Engineer: A tryptophan marks the binding site on our target, an AraC family transcriptional regulator from Bacteroidia.

The target sequence is: MPKSPSTIMHEQVLLPGNSPIRVKWNDFPHFTFPWHFHDEMEIVYVLKSQGTRFIADSMESFAEGDLVMVGSQVPHYWKNHQEYYQEASGLRVNAVVVQFAKDFMEKSIQNYPEMVHLKHLFDRSMLGIHFAMPANREIGEKVKALYGLKGFRRMMGLLEVLDAMAHSSDYRLLATADYHLNPLNVNDFRIEKVLNYINLNYTGNISLSEMARQFGMNISSFSRYFKLKTGKTLIRYINEMRIGYACKLLQENTQSISQVCYESGFNNVSNFNRFFKEKMGVTPREYVSAFQ

The starting minibinder, 89 residues long, is: MSGREKLTAEEAIERLEAIKERLKAPMPPEEVNELARQVIDILIRAPGKGNDIARDLKTQFYMNNPYKGKHSWIMVKYMIKALEIQAAR

Backbone model:
């Protein structure tokens, strides 16, 4: 029996305070976050669990010791083996996830020849990088150590991780040759601007009339155009993005469900709960419980 | 109700290979949606029990609007790979 479908979600990642670096130590029964992408660079080191990972256009098995780096805007998704989704399984996911800004150290990398290897690493990460075992173990230990660091020491630790990754010869690029050959080749510059505006503003008020006006269309023309180009109404599209952001906020577990509802852009907790369950297959409370 | 004829494993593989070749070329979002529909049709009509990864990816695909990003074709590619693994068994 089909559950509500999940979509690739453009997630707005909120980095803690003004720090450009976030480090999470995940400990939950199974992966639940849908297939998505975001601006932030991401490193994932799997300590416990197994399943299938989807990075760029690759689909590959993963298990303990798996270490990947995922560049800005590269889609990614992890699904555990089916037994992890059985309620009494006793199985757990442990993973360290590092997220940092796509422009991390950008001017320094451009201006200091000592940092050019980081530029090359970041370029490779746009295809997804898998760091092979057992050589990746030293890098993985440095990734784990980031969790216990804060402030400037965490930034120094991240540079050490990136330096080790950039000098590693034991890696493979995940994207296939086809990855960059299949752009969405509809030269519809307008829809890209529309989607980018939504990506920047979906937690606030976006009205159909204002969107239509901003992009030079009347309301009925814009509504039809948007549905033709995206397959969804504007409201549906925005709400799905809001759910993606809500999932991120719930995973952080620093706010009440009501606070998450309003911060993600919903104006009614009842509608938020219903839409969340339709899209995620579980209630917000159940979703939070998987991370505690 | 489904009145669709079953496919042999060979027919399913042949159709999947045609779709894979098509995915190598640039295409508009509407065509990505059509290829997704064809892959889902193969999932329904191919021999063997259901494929939990392919069904999950189908769900992920419909939650992600195919036109919303240049990545929607990737989901079709994933569903094809999941079905190919099933067919090889």
């Amino acid at each position: 029996m089909p559950k509500s479908p999940s979509t690739i979600m453009h997630e707005q990642v909120l980095l803690p305070g003004n720090s450009p670096i976030r480090v999470k130590w995940n400990d939950f029964p199974h992966f639940t976050f849908p297939w998505h992408f975001h601006d932030e660079m991401e490193i994932v080191y799997v300590l416990k669990s197994q399943g299938t990972r989807f990075i760029a256009d690759s689909m590959e098995s993963f298990a303990e010791g798996d270490l990947v780096m995922v560049g800005s805007q590269v889609p990614h998704y992890w699904k555990n083996h089916q037994e992890y989704y059985q309620e009494a399984s006793g199985l757990r996911v442990n993973a360290v996830v590092v997220q940092f800004a796509k422009d991390f150290m950008e001017k320094s990398i451009q201006n200091y020849p000592e940092m050019v290897h980081l530029k090359h690493l970041f370029d490779r990460s746009m295809l997804g990088i898998h760091f092979a075992m057992p050589a990746n173990r030293e890098i993985g230990e440095k990734v784990k150590a980031l969790y216990g660091l804060k402030g400037f020491r965490r930034m120094m630790g991240l540079l050490e991780v990136l330096d080790a990754m950039a000098h590693s010869s034991d890696y493979r690029l995940l994207a296939t040759a086809d990855y960059h050959l299949n752009p969405l080749n509809v030269n519809d510059f307008r829809i890209e601007k529309v989607l980018n505006y939504i990506n920047l503003n979906y937690t606030g008020n976006i009205s159909l009339s204002e969107m239509a006006r901003q992009f030079g269309m009347n309301i009925s023309s814009f509504s039809r155009y948007f549905k033709l180009k995206t397959g969804k109404t504007l409201i549906r599209y925005i709400n799905e993005m809001r759910i993606g952001y809500a999932c991120k906020l719930l995973q952080e577990n620093t706010q009440s469900i009501s606070q998450v509802c309003y911060e993600s852009g919903f104006n009614n907790v009842s509608n938020f709960n219903r839409f969340f369950k339709e899209k995620m297959g579980v209630t917000p409370r159940e979703y939070v419980s998987a991370f505690q | 109700m489904s009145g669709r004829e079953k496919l042999t494993a060979e027919e399913a593989i042949e159709r999947l290979e045609a779709i894979k070749e098509r995915l190598k070329a640039p295409m508009p979002p509407e065509e990505v949606n059509e290829l997704a529909r064809q892959v889902i049709d193969i999932l329904i009509r191919a021999p063997g029990k259901g494929n939990d990864i392919a069904r999950d990816l189908k769900t992920q695909f419909y939650m992600n609007n195919p036109y919303k990003g240049k990545h929607s074709w990737i989901m079709v590619k994933y569903m094809i790979k999941a079905l190919e693994i099933q067919a090889a068994r």

How do they meet?

Analyst: Every structure and binding effect here is computed, and nothing is measured. That tryptophan is the target's Trp35, and binder His71, Ile74, Met75 and Tyr78 gather around it from helix 4. Binder helix 3 lies against target Phe54 and Tyr77. Each variant is compared with the best design so far, which I'll call the template.

Engineer: What does N64F do, in the loop after helix 3?

Analyst: The predicted effect is neutral. Binder Asn64 rests on target Thr7 and Ile8, hydrogen bonding to the Ile8 backbone. Phenylalanine's side chain cannot make that bond, and in a shifted pose it meets target Pro34 instead. One contact may offset the other, and the template stays.

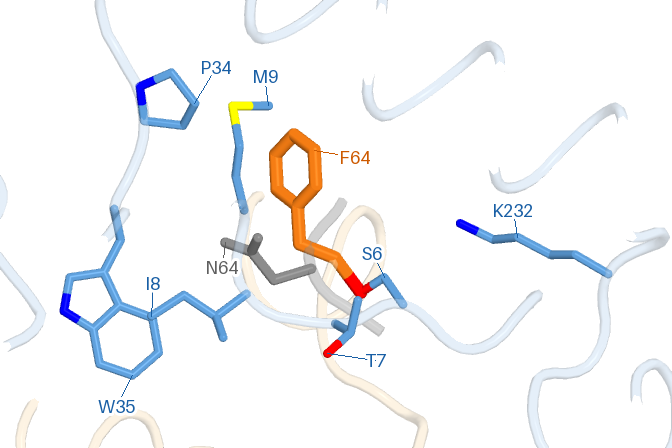
N64F with target Thr7, Ile8 and Pro34, showing the old side chain in gray, the new in orange and target residues in blue. Dashes in these pictures mark polar contacts in a single prediction; a bond that most other predictions lack is treated as absent in the text.

Engineer: And I74Y, on helix 4?

Analyst: Expected affinity is about the same, so the swap isn't kept. Tyrosine retains isoleucine's contacts with target Trp35, Ala56, Asp57 and Tyr179, reaches Pro75 and hydrogen bonds to Tyr179. But the pose moves, and binder His71 leaves target Phe37 and Pro75, which may cancel the gains.

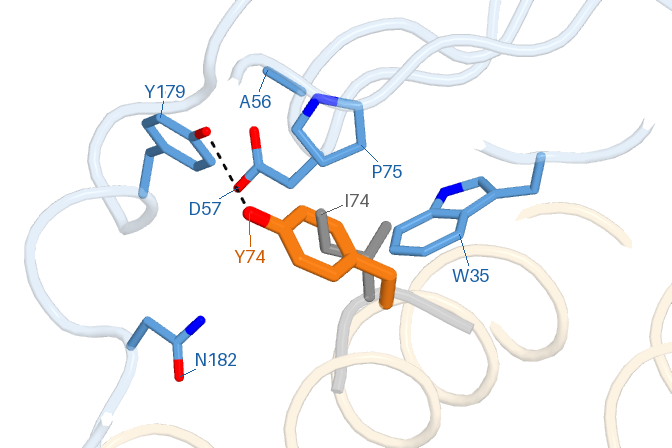
I74Y among target Trp35, Asp57, Pro75 and Tyr179.

Engineer: What about its neighbour, with W73Q?

Analyst: This is also predicted to be neutral, leaving the template alone. Binder Trp73 lies against target Asp57, Tyr179 and Asn182, whereas glutamine finds no lasting partner. The large ring seems dispensable, though new contacts in the shifted pose may compensate.

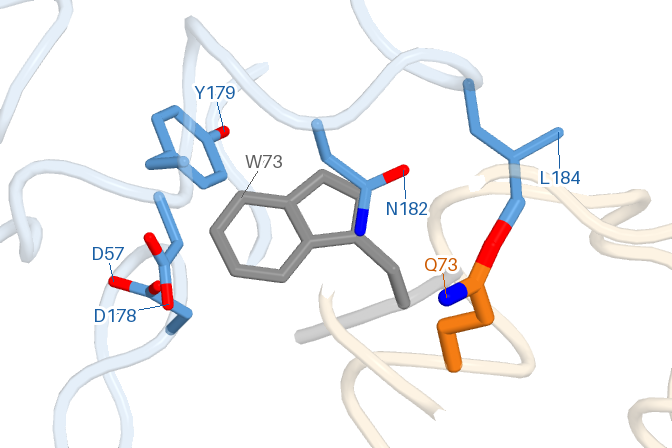
W73Q with target Asp57, Tyr179 and Asn182.

Engineer: Further along helix 4, how does A82G fare?

Analyst: It is expected to reduce affinity, so alanine stays. Either residue only grazes target Met59, but binder Trp73 and Lys77 stop packing against target Asp57. Glycine makes backbones more flexible, so I infer that it loosens the helix carrying them.

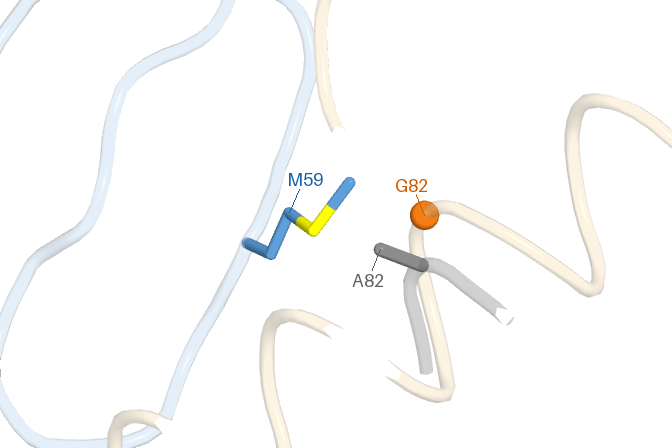
A82G beside target Met59.

Engineer: Suppose D52I, F61D and M63I on helix 3 come with Y78K on helix 4?

Analyst: The predicted effect is strongly negative, and the variant is dropped. It has no reliable bound arrangement. In the template, binder Tyr78 contacts target Trp35, Phe54, Asp57, Ser58 and Met59, and hydrogen bonds to the Ala56 backbone. Binder Met63 lies along the target's N-terminal stretch, while binder Asp52 and Phe61 make little or no contact. Losing the tyrosine is a plausible cause, but no swap is isolated.

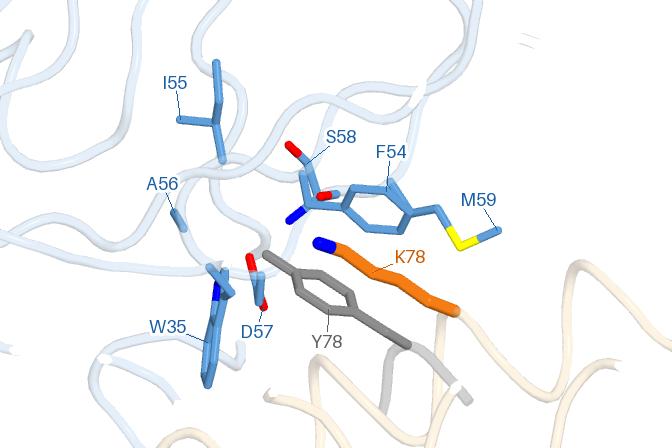
Y78K laid onto the template's pose, with target Trp35, Phe54, Ala56 and Met59.

Engineer: What comes of Y67N, in the loop before helix 4?

Analyst: Predicted affinity hardly changes, and tyrosine stays. The pose shifts, but neither side chain holds a steady contact with the target, so there seems little to lose here.

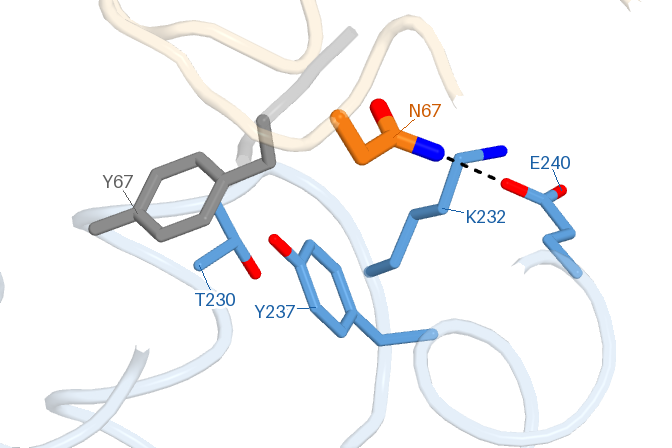
Y67N, with the old binder laid onto the new pose, near target Thr230, Lys232 and Tyr237.

Engineer: How about Y62F, K68R, H71D and Y78W together?

Analyst: Their combined predicted effect is neutral, and none is kept. Binder position 62 stays clear of the target, and Arg68 just brushes target Thr7. Binder position 71 trades target Trp35, Phe37 and Pro75 for Thr7 and Ile8. Binder Trp78 still covers target Trp35, Phe54 and Met59, and bonds to the backbone of Asp57 and Ser58. That suggests another aromatic hydrogen bond donor can serve there.

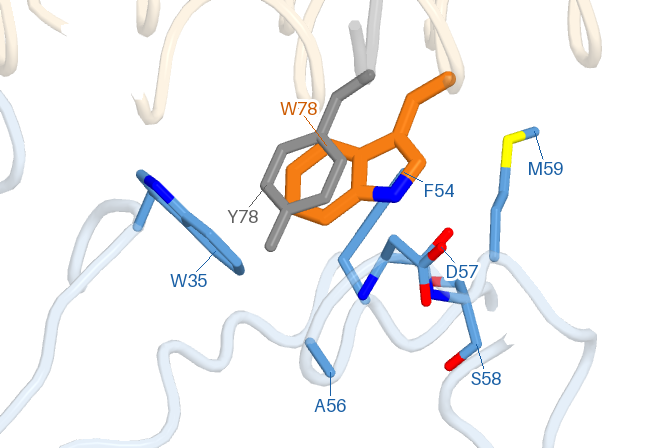
Y78W, with the old binder laid onto the new pose, among target Trp35, Phe54, Asp57 and Met59.

Engineer: And Y78R alone?

Analyst: That swap is expected to reduce affinity sharply, so the template keeps Tyr78. No dependable pose emerges. Arginine can donate hydrogen bonds, but its flexible, charged side chain is probably a poor substitute for a ring against target Trp35, Phe54 and Met59. This fits the lysine and tryptophan variants too.

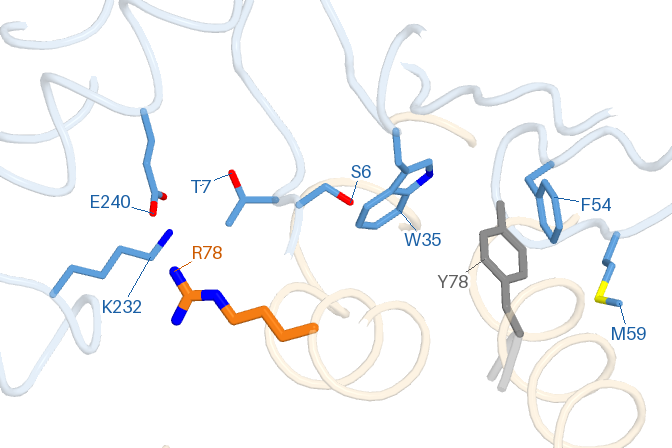
Y78R laid onto the template's pose, with target Trp35, Phe54 and Met59.

Engineer: What does the loop swap K68R do by itself?

Analyst: No real change in affinity is expected, and lysine stays. Binder Lys68 has no stable partner, while arginine hydrogen bonds to target Asn199 in a shifted pose. A bond from a mobile loop may barely repay the cost of holding it still.

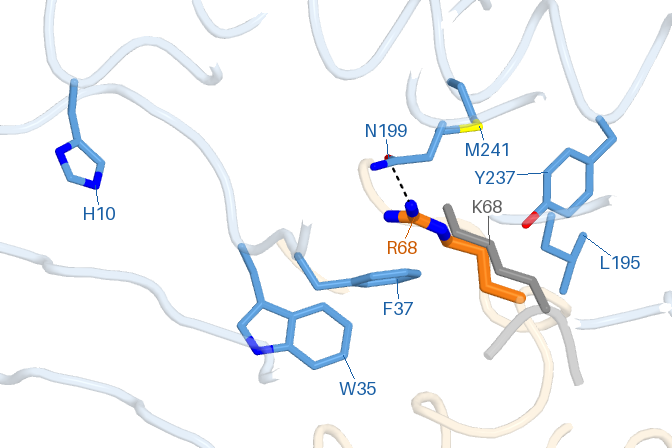
K68R near target Leu195, Asn199 and Tyr237.

Engineer: What about M63Q, at the end of helix 3?

Analyst: The predicted effect is positive, and this variant becomes the template. Binder Met63 lies against target Ser4, Pro5 and Ser6, with a backbone hydrogen bond to Thr7. Glutamine only skims target Glu240, Lys279 and Met280. As the pose shifts, however, binder Asn65 bonds to the backbone of target Trp35, binder Tyr67 meets target His36, and binder Asp52 meets target Gln82. The benefit may come from that rearrangement.

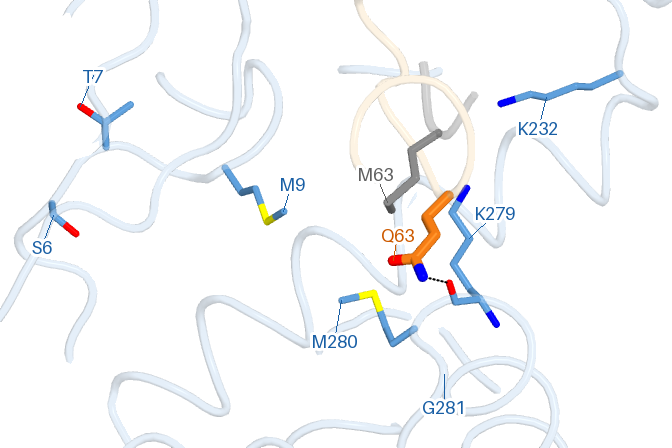
M63Q with target Ser6, Thr7, Lys279 and Met280.

Engineer: How does S72L on helix 4 compare?

Analyst: It is expected to enhance affinity, and it joins M63Q in the template. Neither serine nor leucine steadily touches the target, so direct contacts don't explain it. Leucine favors helices and might steady the binder. In the new pose, Pro29, Glu30 and Asn33 of binder helix 2 engage target Thr230 and Gly231, while the recent contacts of binder Asn65 and Tyr67 disappear.

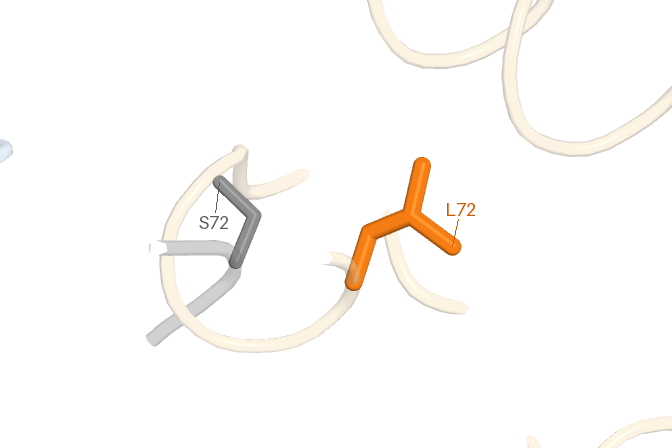
S72L, with no target residue close enough to draw.

Engineer: What happens with S2Q, P26I, R45L and K68R?

Analyst: Together they have a negative predicted effect and are left behind. Binder positions 2 and 45 make little or no contact, and position 26 rests on target Pro183 either way. In this template, binder Lys68 forms a salt bridge with target Glu192. Arginine lacks it, and the helix 2 contacts with target Thr230 and Gly231 also go. Those losses may matter, but K68R alone is neutral on the starting design, so I can't single it out.

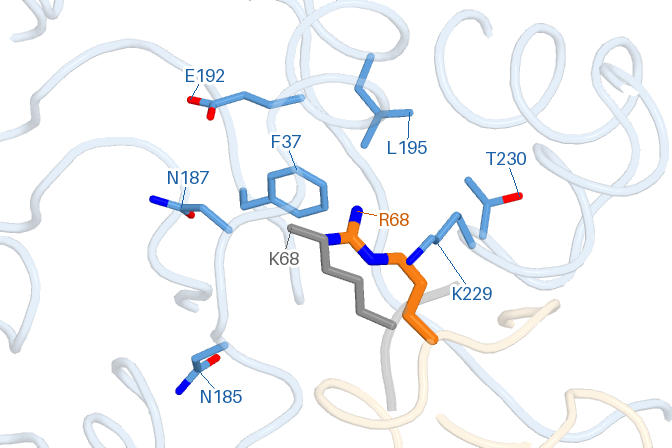
K68R with target Phe37, Glu192 and Lys229.

Engineer: And the combination of L23F, D56L, N64H and A82G?

Analyst: This variant is expected to reduce affinity greatly, and the template stands. It yields no trustworthy pose. Beforehand, binder Asp56 hydrogen bonds to target Tyr77, which leucine's side chain cannot do. Binder Asn64 sits against target Met9 and Trp35, and binder Leu23 on helix 1 grazes target Asn182. A82G is already unfavorable alone, but each swap's share is unknown.

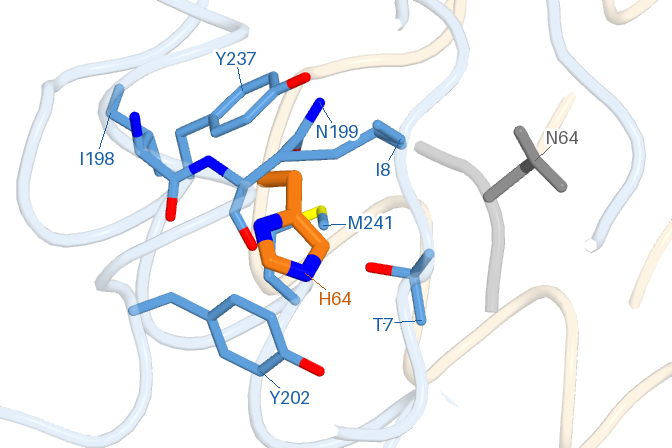
N64H laid onto the template's pose, with target Thr7, Ile8, Tyr237 and Met241.

Engineer: What about A18E, P66F, H71L and W73R?

Analyst: Their predicted effect is positive, and all enter the template. In the binder's loop, Pro66 has no steady contact, whereas Phe66 reaches target Met9 and Trp35. Binder Leu71 keeps histidine's contacts with target Met9 and Phe37, adding Trp35 and Leu184. Binder Arg73 exchanges tryptophan's packing for a salt bridge with target Asp178, and position 18 on binder helix 1 stays out of contact. Fuller hydrophobic cover and matched charges plausibly help, though no swap earns the credit alone.

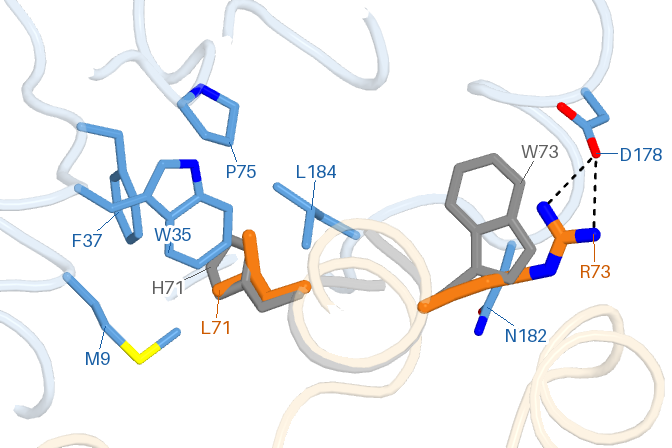
H71L and W73R with target Met9, Trp35, Phe37, Asp178 and Leu184.

Engineer: Which design comes out best overall?

Analyst: That variant, carrying A18E, M63Q, P66F, H71L, S72L and W73R. Against the start, the predicted effect is strongly positive, and the interface is modelled with confidence.

Its sequence is: MSGREKLTAEEAIERLEEIKERLKAPMPPEEVNELARQVIDILIRAPGKGNDIARDLKTQFYQNNFYKGKLLRIMVKYMIKALEIQAAR

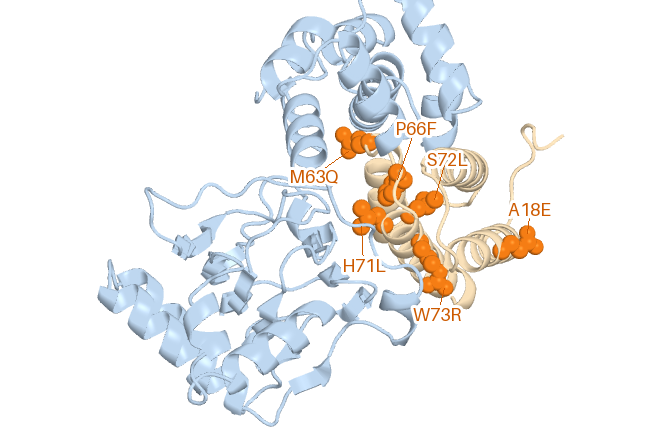
The whole final complex, with the target pale blue, the binder pale orange and side chains that differ from the start as orange spheres.

Engineer: So what does this target want from a binder?

Analyst: The predictions favor hydrophobic cover around target Trp35 and Phe54. The clearest need is an aromatic ring at binder position 78, supported in the model by binder Ile53, Leu57, Phe66, Leu71, Ile74 and Met75. Polar partners surround that patch: binder Asp56 and Gln60 hydrogen bond to target Tyr77, while binder Lys68, Arg73 and Lys77 supply positive charge for target Glu192, Asp178 and Asp57. Binder Gln63 and Leu72 are favored too, perhaps through their influence on the pose.

The predictions disfavor a positive charge at binder position 78 and glycine at position 82, so they point toward keeping that ring in place on a firm helix 4.